Fitting a helical minibinder to a tetratricopeptide repeat protein

A surface that mixes nonpolar and charged side chains poses two problems at once: a binder must cover the first kind closely without depriving the second of water or a polar partner. Such was the site on this target, a tetratricopeptide repeat (TPR) protein from Methanobrevibacter, possibly represented here by a single domain. All structures and outcomes below were computed, so statements about binding are predictions with no affinity measurements behind them.

The target sequence was: MQFDELMEKGDQARKDRNYEEALDWYQKALKEDKRRSEAWNMKASTLGLLGRPDEAIEAFDKSLELDFNNEQTWFLKGMTLFAVDRFNEADSCFDKAVNSDPHNPVYWKYKGMVLSQLGHNHDALECLDNALELNPDDEAILVFRHTVVEAIEKEDN

The starting binder, 67 residues long, was: MRPDDLADAFLWYYMLFDAREEARERARPRGPNPRPDRVRDRVIRRVIRLALRQDLRRALREARRRR

Predicted structure:
Amino acid sequence: MQFDELMEKGDQARKDRNYEEALDWYQKALKEDKRRSEAWNMKASTLGLLGRPDEAIEAFDKSLELDFNNEQTWFLKGMTLFAVDRFNEADSCFDKAVNSDPHNPVYWKYKGMVLSQLGHNHDALECLDNALELNPDDEAILVFRHTVVEAIEKEDN
Amino acid sequence: MRPDDLADAFLWYYMLFDAREEARERARPRGPNPRPDRVRDRVIRRVIRLALRQDLRRALREARRRR
Repeated sequence: MQFDELMEKGDQARKDRNYEEALDWYQKALKEDKRRSEAWNMKASTLGLLGRPDEAIEAFDKSLELDFNNEQTWFLKGMTLFAVDRFNEADSCFDKAVNSDPHNPVYWKYKGMVLSQLGHNHDALECLDNALELNPDDEAILVFRHTVVEAIEKEDN
Repeated sequence: MRPDDLADAFLWYYMLFDAREEARERARPRGPNPRPDRVRDRVIRRVIRLALRQDLRRALREARRRR
């Protein structure tokens, strides 16, 4: 079975929410061609859905070795690291995402959130304000920004 | 990444944050005077979970608009 057919079967299994089956199809696709970054990305995302974040991070790293400038892959790796409290690594990944596509408010939003978790509240506020400039109607950013402003006020007092 | 794949990603991120929050609640000290830092941290994590839910809903809406 050819690489594209294996990927399509994995994609269908994911749509059906059969994530173990999807992972098996994506791993078969990688046996046919391990130099395709999209297969590593689909493997990583499926591992995330299966609750296996450390393996997901490893698969994202393989994808980035093949396609270093993929801002979406950097963002997804950053989100996975964020979810497991590896905040410094998540911030570095979000840097790659915003530097490659500074017009995506979601990248700024989650970079600001991770900077807040690191206690870098002035940098967090700047990122959240960039996100709001790009998407002014995002209520979650407005609520989160309030927590950051309160933290800054405590620091200055 | 396709809109359906992004929706699945935000679902997975929300579920992981939720599971870790439950683990933190099981380990939370049961003192009568909780430290303010721990209360603030819980509020922040709830806001992050709400943000993930909002982004999931947005991704699902975008996927439906594409049919």

The binder's first helix lay along target Leu49, Leu76, Met79 and Ala83, while its second met target Tyr110, Met113 and Phe144. Each step altered the current lead, the best design up to that point, and was compared with it. Substitutions always refer to the binder.

In step 1, Leu52Met gave a poorer predicted binder. The leucine, in the second helix, had rested against target Tyr110. Methionine kept that contact and reached target Phe82, but the backbone hydrogen bond from binder Ala51 to Tyr110 disappeared. The longer side chain may have disturbed the seating of the helix.

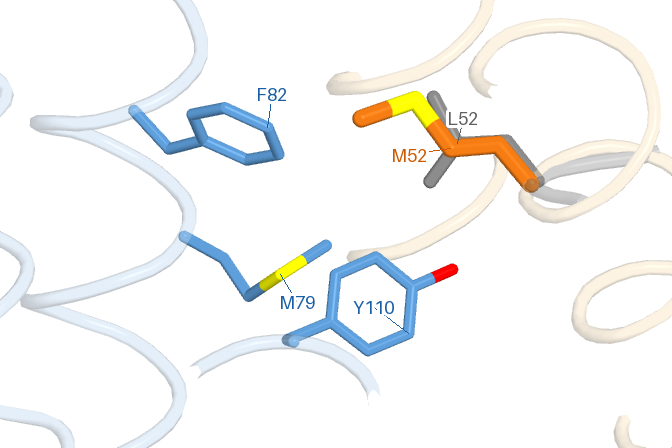
Leu52Met near target Met79, Phe82 and Tyr110, with the old side chain gray, the new one orange and target residues blue. Only one of the repeated predictions is pictured each time, with dashes for its possible hydrogen bonds; the text goes by what most predictions agree on, which may be fewer bonds.

In step 2, Val47Glu was predicted to bind better. Glutamate preserved the valine's packing from the second helix against target Val143 and Phe144, and added a hydrogen bond to target Thr147. Its methylene groups apparently served the nonpolar surface while its carboxylate found a hydroxyl partner. This variant became the current lead.

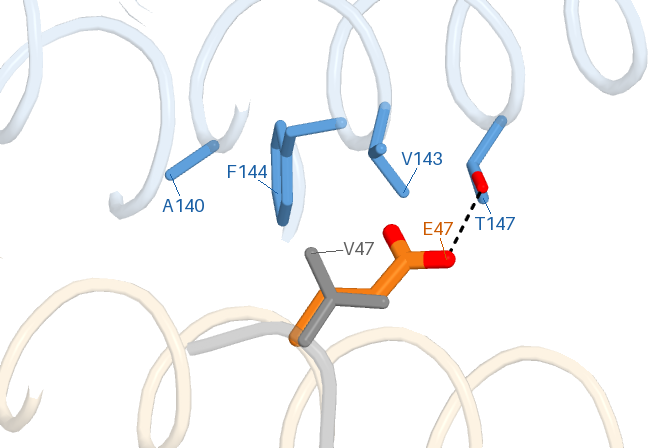
Val47Glu with target Ala140, Val143, Phe144 and Thr147.

Step 3 repeated Leu52Met on the Glu47 background, and the calculation strongly disfavored it. Methionine again touched target Phe82 and Tyr110, but backbone hydrogen bonding to Tyr110 was lost at binder positions 51 and 52, and binder Phe17 left Phe82. The extra reach seemed to come at a neighbor's expense.

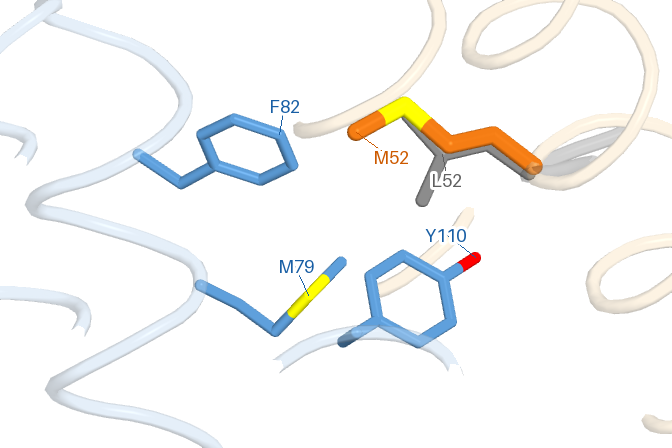
Leu52Met beside target Met79, Phe82 and Tyr110.

Step 4 combined Asp4Met and Arg40Ile, which together were expected to reduce affinity greatly. Asp4, in the first helix, had only grazed target Arg14 and Lys15, as Arg40, in the second, had grazed target Ala151. The variant could not be placed reliably on the target, and such faint contacts did not explain why.

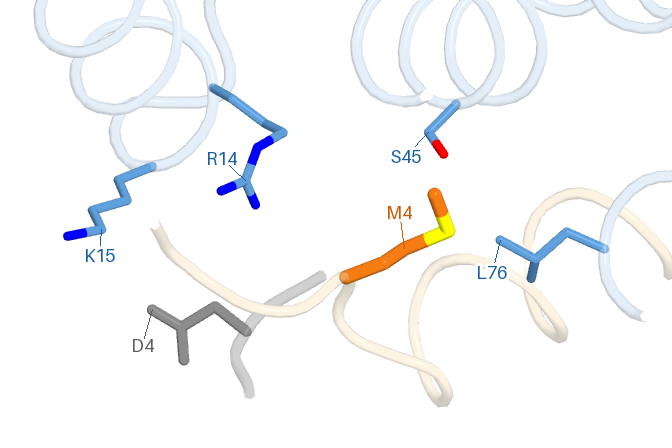
Asp4Met, with the variant laid onto the earlier design's pose, near target Arg14, Lys15, Ser45 and Leu76.

Leu52Phe, in step 5, was a much poorer predicted binder. The ring spread beyond target Tyr110 to Met79, Phe82 and Met113, but the position lost its backbone hydrogen bond to Tyr110. Binder Tyr13 shifted from target Leu76 toward Phe82 and Ala83, and binder Phe17 lost Phe82. Like methionine, phenylalanine probably crowded a space that leucine already fitted.

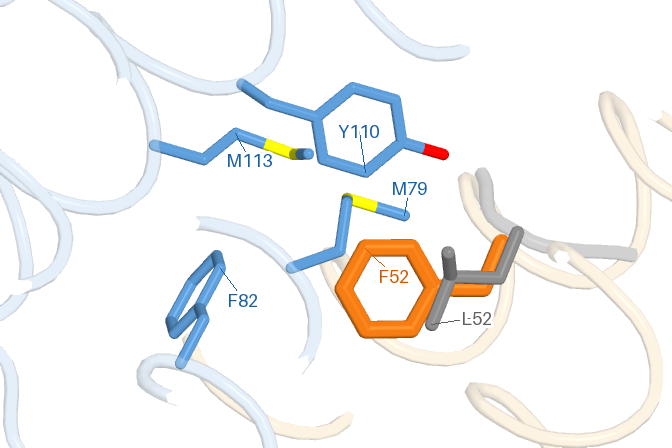
Leu52Phe among target Met79, Phe82, Tyr110 and Met113.

Step 6 paired Leu6Thr with Arg40Val and was predicted to bind far worse. Leu6, in the first helix, had no persistent target contact, Arg40 only brushed target Ala151, and no dependable complex emerged. Both new residues are β-branched and less suited to helices, a possible cause, although the contacts offered no explanation.

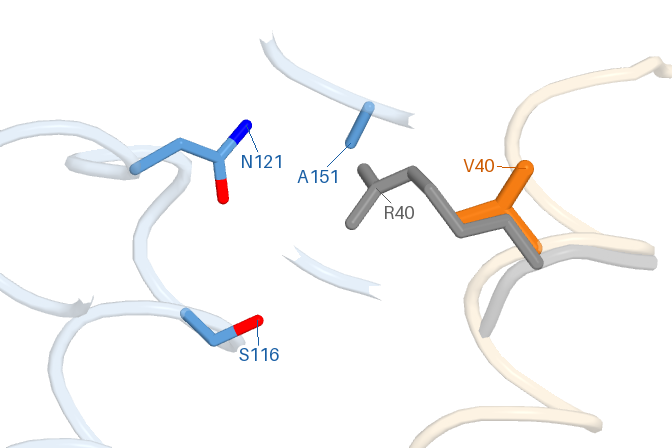
Arg40Val near target Ser116, Asn121 and Ala151.

In step 7, Leu16Met with Ile44Pro was expected to be a much weaker binder. Methionine retained the first helix's contacts with target Pro53 and Ala83 and added Gly51. Proline gave up the isoleucine's packing on target Gln117 and Phe144, scarcely reaching Thr147. Binder Arg42 and Val43 formed new hydrogen bonds, but Glu47 lost its bond to Thr147, and Phe17 lost its packing. Proline, which lacks an amide hydrogen, may have distorted the second helix, though its effect was not isolated.

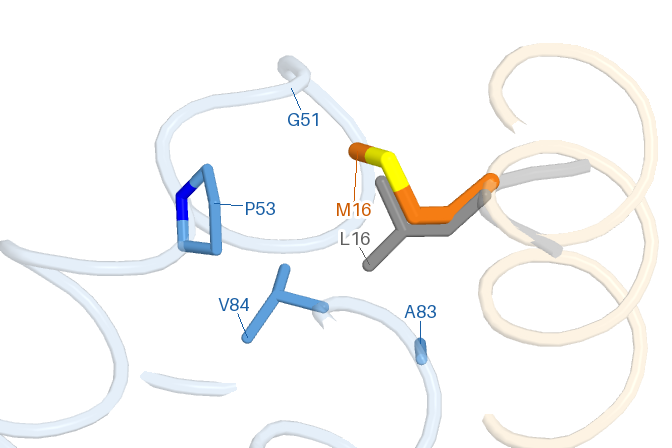
Leu16Met with target Gly51, Pro53, Ala83 and Val84.

Phe17Ile, in step 8, was disfavored by the calculation. From the first helix, phenylalanine had covered target Phe82 and Ala83, whereas isoleucine reached only Ala83. Binder Ala51 also lost its hydrogen bond to target Tyr110. Nonpolar character alone evidently could not replace the ring.

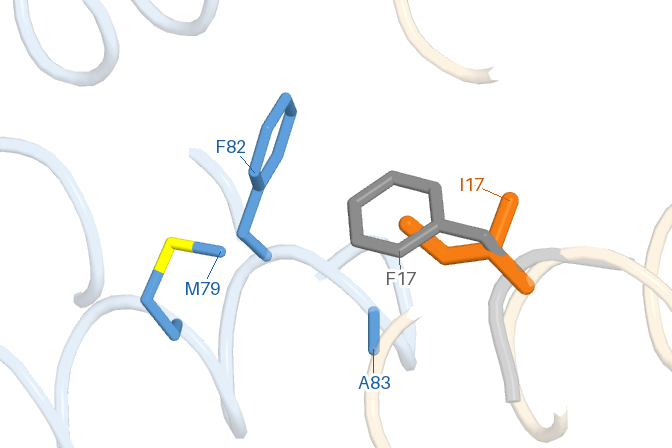
Phe17Ile beside target Met79, Phe82 and Ala83.

In step 9, Arg20Gln left predicted binding about the same. Arginine, farther along the first helix, had leaned on target Val84 and formed a salt bridge with Asp85. Glutamine instead hydrogen-bonded to Asp85 and the backbone of target Ala83, apparently an even exchange. The current lead kept arginine.

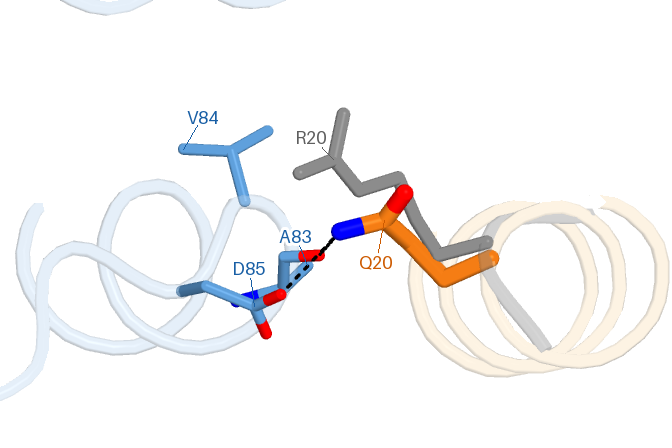
Arg20Gln with target Ala83, Val84 and Asp85.

Step 10 joined Ile44Pro to Arg58Gln, and the pair was expected to reduce affinity sharply. Proline again abandoned target Gln117 and Phe144, while binder Glu47 lost its bond to target Thr147 and binder Ile48 left Phe144. Glutamine made no lasting contact, giving up a salt bridge to target Asp138 along with an unfavorable approach to Lys109. The recurring rearrangement pointed to proline, without excluding a cost at position 58.

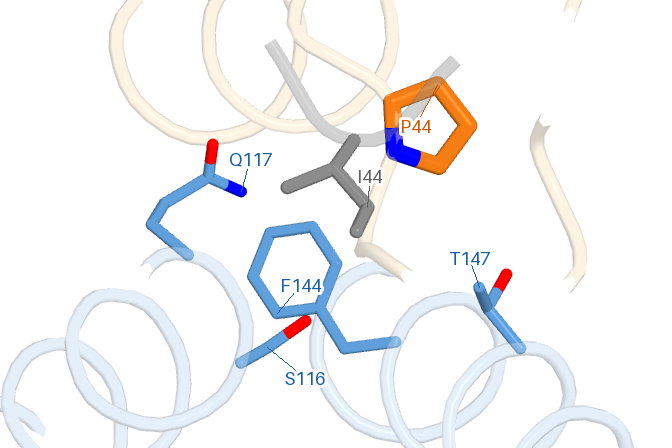
Ile44Pro near target Ser116, Gln117, Phe144 and Thr147.

Tyr13Phe, in step 11, gave a better predicted binder. Removing the hydroxyl from this first-helix residue eliminated a hydrogen bond to the backbone of target Leu76, while the ring stayed against Leu76 and Met79. In such nonpolar surroundings, the bond may not have repaid the cost of stripping water from the hydroxyl. The current lead now carried Glu47 and Phe13.

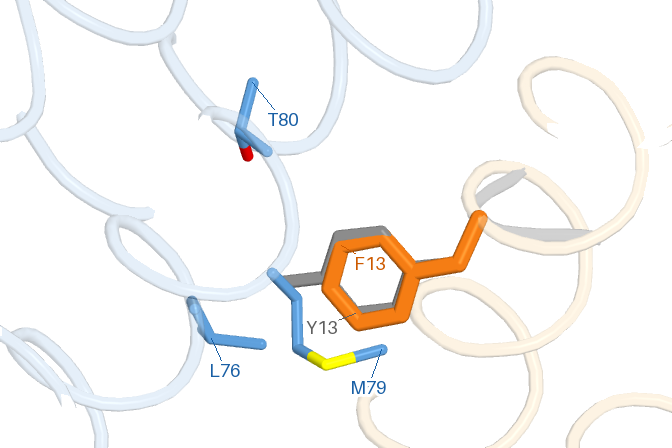
Tyr13Phe against target Leu76, Met79 and Thr80.

Step 12 introduced Val43Arg, with essentially no change in expected affinity. Valine, in the second helix, had hardly touched target Thr147. Arginine packed against it, hydrogen-bonded to it and formed a salt bridge with target Glu150. Competition from water and the cost of immobilizing a flexible side chain may have offset these gains, and valine was retained.

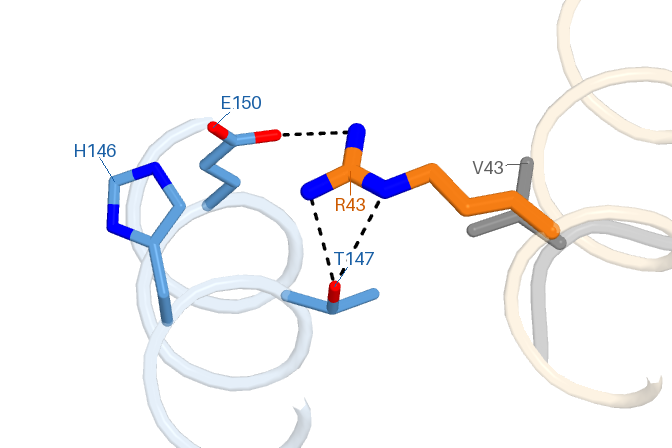
Val43Arg with target His146, Thr147 and Glu150.

In step 13, Phe10Leu was predicted to bind worse. The first-helix ring had packed against target Phe75 and Tyr110, but leucine only skimmed Met79 and Tyr110. Binder Gln54 also lost its hydrogen bond to target Asp138. A smaller aliphatic group seemed unable to span the two aromatic partners.

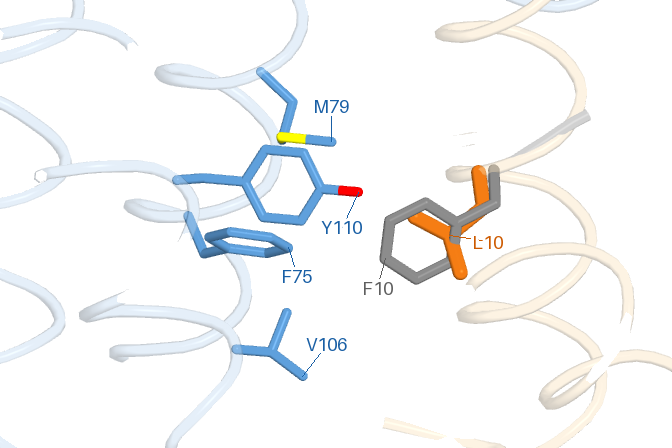
Phe10Leu among target Phe75, Met79, Val106 and Tyr110.

Step 14 combined Trp12Phe and Ala51Ser, giving a poorer predicted binder. In the first helix, phenylalanine kept the tryptophan's contacts with target Gly48, Leu49 and Thr80 but exchanged Phe60 for Ser45. In the second, serine hydrogen-bonded to target Lys109, replacing the alanine's packing on Met113 and backbone bond to Tyr110. Either the smaller ring or the added hydroxyl could have been responsible.

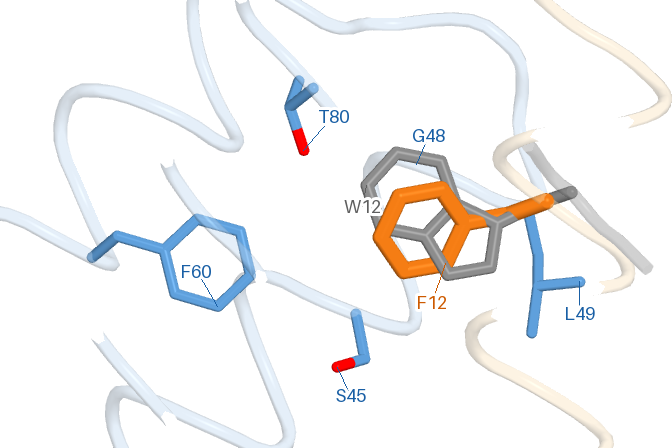
Trp12Phe with target Ser45, Gly48, Leu49, Phe60 and Thr80.

Arg24Asn, in step 15, was predicted to bind about as well as the current lead. The shorter asparagine barely reached target Asp85, giving up the arginine's salt bridge from the first helix. That ion pair probably contributed little, perhaps because binder Arg20 also engaged Asp85. The substitution was not carried forward.

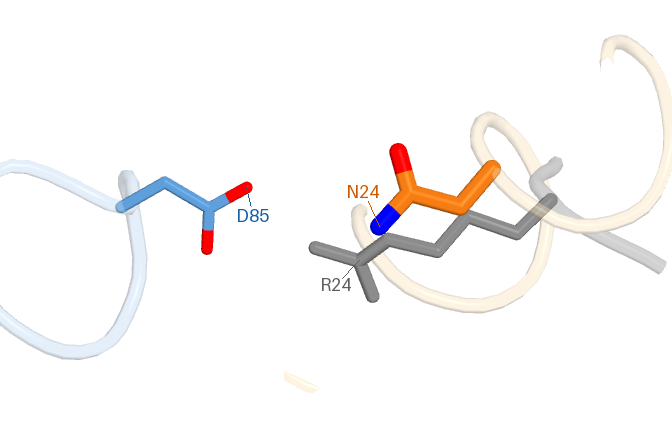
Arg24Asn beside target Asp85.

In step 16, Phe10Leu with Asp55Tyr was strongly disfavored by the calculation. Phe10 had spanned target Phe75 and Tyr110. Asp55, in the second helix, had formed a salt bridge with target Lys109 and a hydrogen bond with Tyr110, despite lying near the like-charged Asp138. The variant's position on the target was too uncertain to assign contacts. Since Phe10Leu alone had been less damaging, replacing the carboxylate with a bulky ring likely added to the loss.

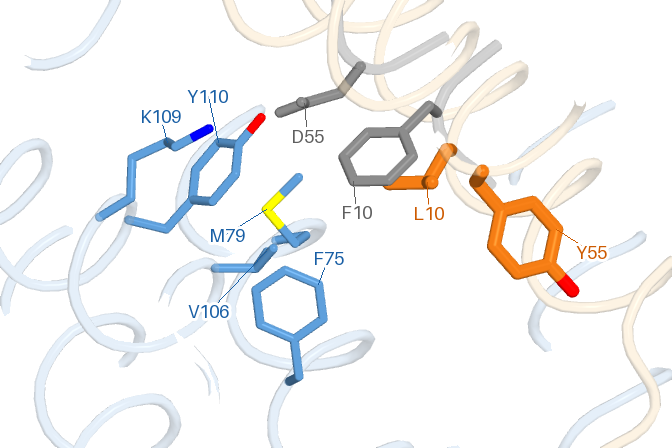
Phe10Leu and Asp55Tyr near target Phe75, Met79, Val106, Lys109 and Tyr110.

Phe17Gln, in step 17, was expected to be a weaker binder. The ring's packing on target Phe82 and Ala83 dwindled to glancing contacts with these residues and Asp85, and binder Phe10 and Leu16 lost target Phe75 and Pro53, respectively. Together with the isoleucine result, this suggested a need for a broad aromatic face.

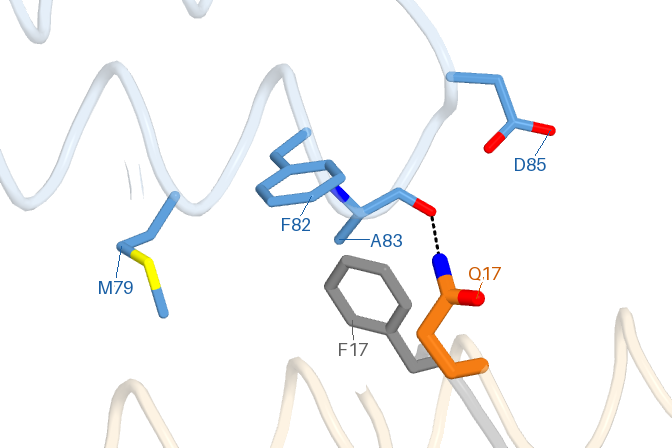
Phe17Gln with target Met79, Phe82, Ala83 and Asp85.

Step 18 paired Asp41Ala with Ile44Leu, and the calculation favored the combination. Neither residue at position 41 made steady target contact. Leucine at 44 kept target Phe144 and traded Gln117 for Thr147, which binder Arg40 now also touched. Both new residues favor helices more than those they replaced, so a steadier second helix or better packing could explain the gain. Neither was tested alone, and both entered the current lead.

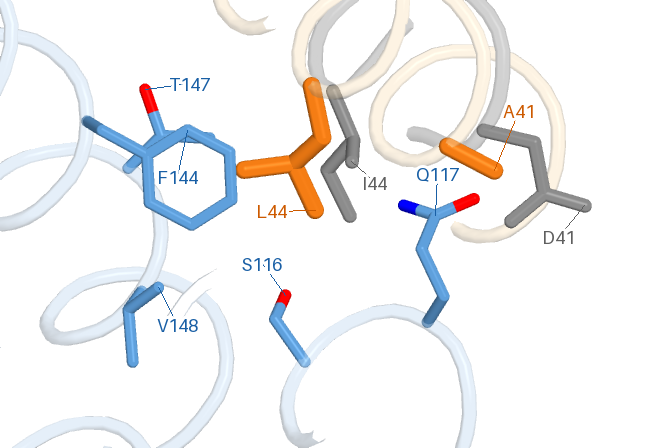
Ile44Leu and Asp41Ala near target Ser116, Gln117, Phe144, Thr147 and Val148.

In step 19, Asp8Glu with Ala51Gly left expected affinity about unchanged. Glutamate, in the first helix, preserved the salt bridge to target Arg14 and the contact with Leu49, and also packed against Arg14. Glycine kept the backbone bond to target Tyr110 but lost Met113. The substitutions may have been individually neutral or may have offset each other, and neither was kept.

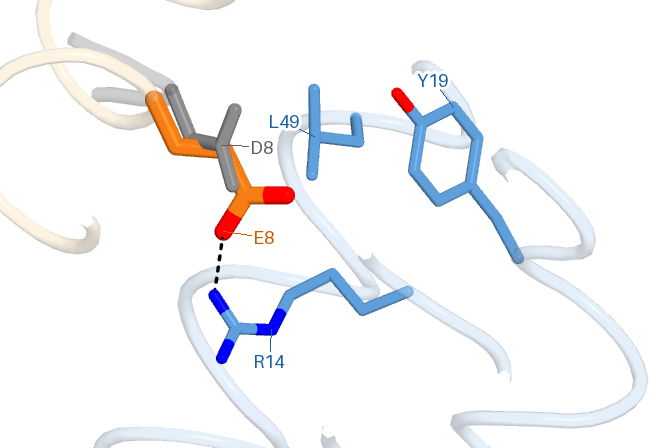
Asp8Glu with target Arg14, Tyr19 and Leu49.

The best design was therefore that of step 18, carrying Tyr13Phe, Asp41Ala, Ile44Leu and Val47Glu. It was a far better predicted binder than the starting design, and its interface was modelled with confidence.

Its sequence was: MRPDDLADAFLWFYMLFDAREEARERARPRGPNPRPDRVRARVLRREIRLALRQDLRRALREARRRR

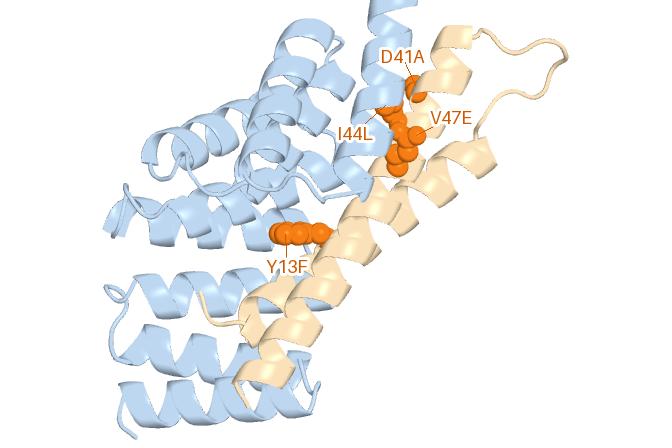
The whole final complex, with the target pale blue, the binder pale orange and side chains that differ from the start as orange spheres.

The predictions favored an aromatic core on the binder's first helix: Phe10 against target Phe75 and Tyr110, Phe13 without a hydroxyl against Leu76 and Met79, and Phe17 against Phe82 and Ala83. Binder Trp12, reaching target Phe60, completed this face, though it was changed only in a pair. On the second helix they favored leucine at 52 beside target Tyr110, a small residue at 51 that kept the backbone bond to that tyrosine, and leucine at 44, accompanied by Ala41, against target Phe144.

Among polar groups, the clearest preference was for binder Glu47, which combined nonpolar packing with a hydrogen bond to target Thr147. Binder Asp55 opposite target Lys109 and an acid at position 8 opposite target Arg14 remained in place, on less direct evidence, while salt bridges from binder positions 20, 24 and 43 made little predicted difference. The calculations argued against methionine or phenylalanine at 52 and against giving up the rings at 10 and 17. From paired substitutions only, they also cautioned against proline at 44, tyrosine at 55 and β-branched residues at 40.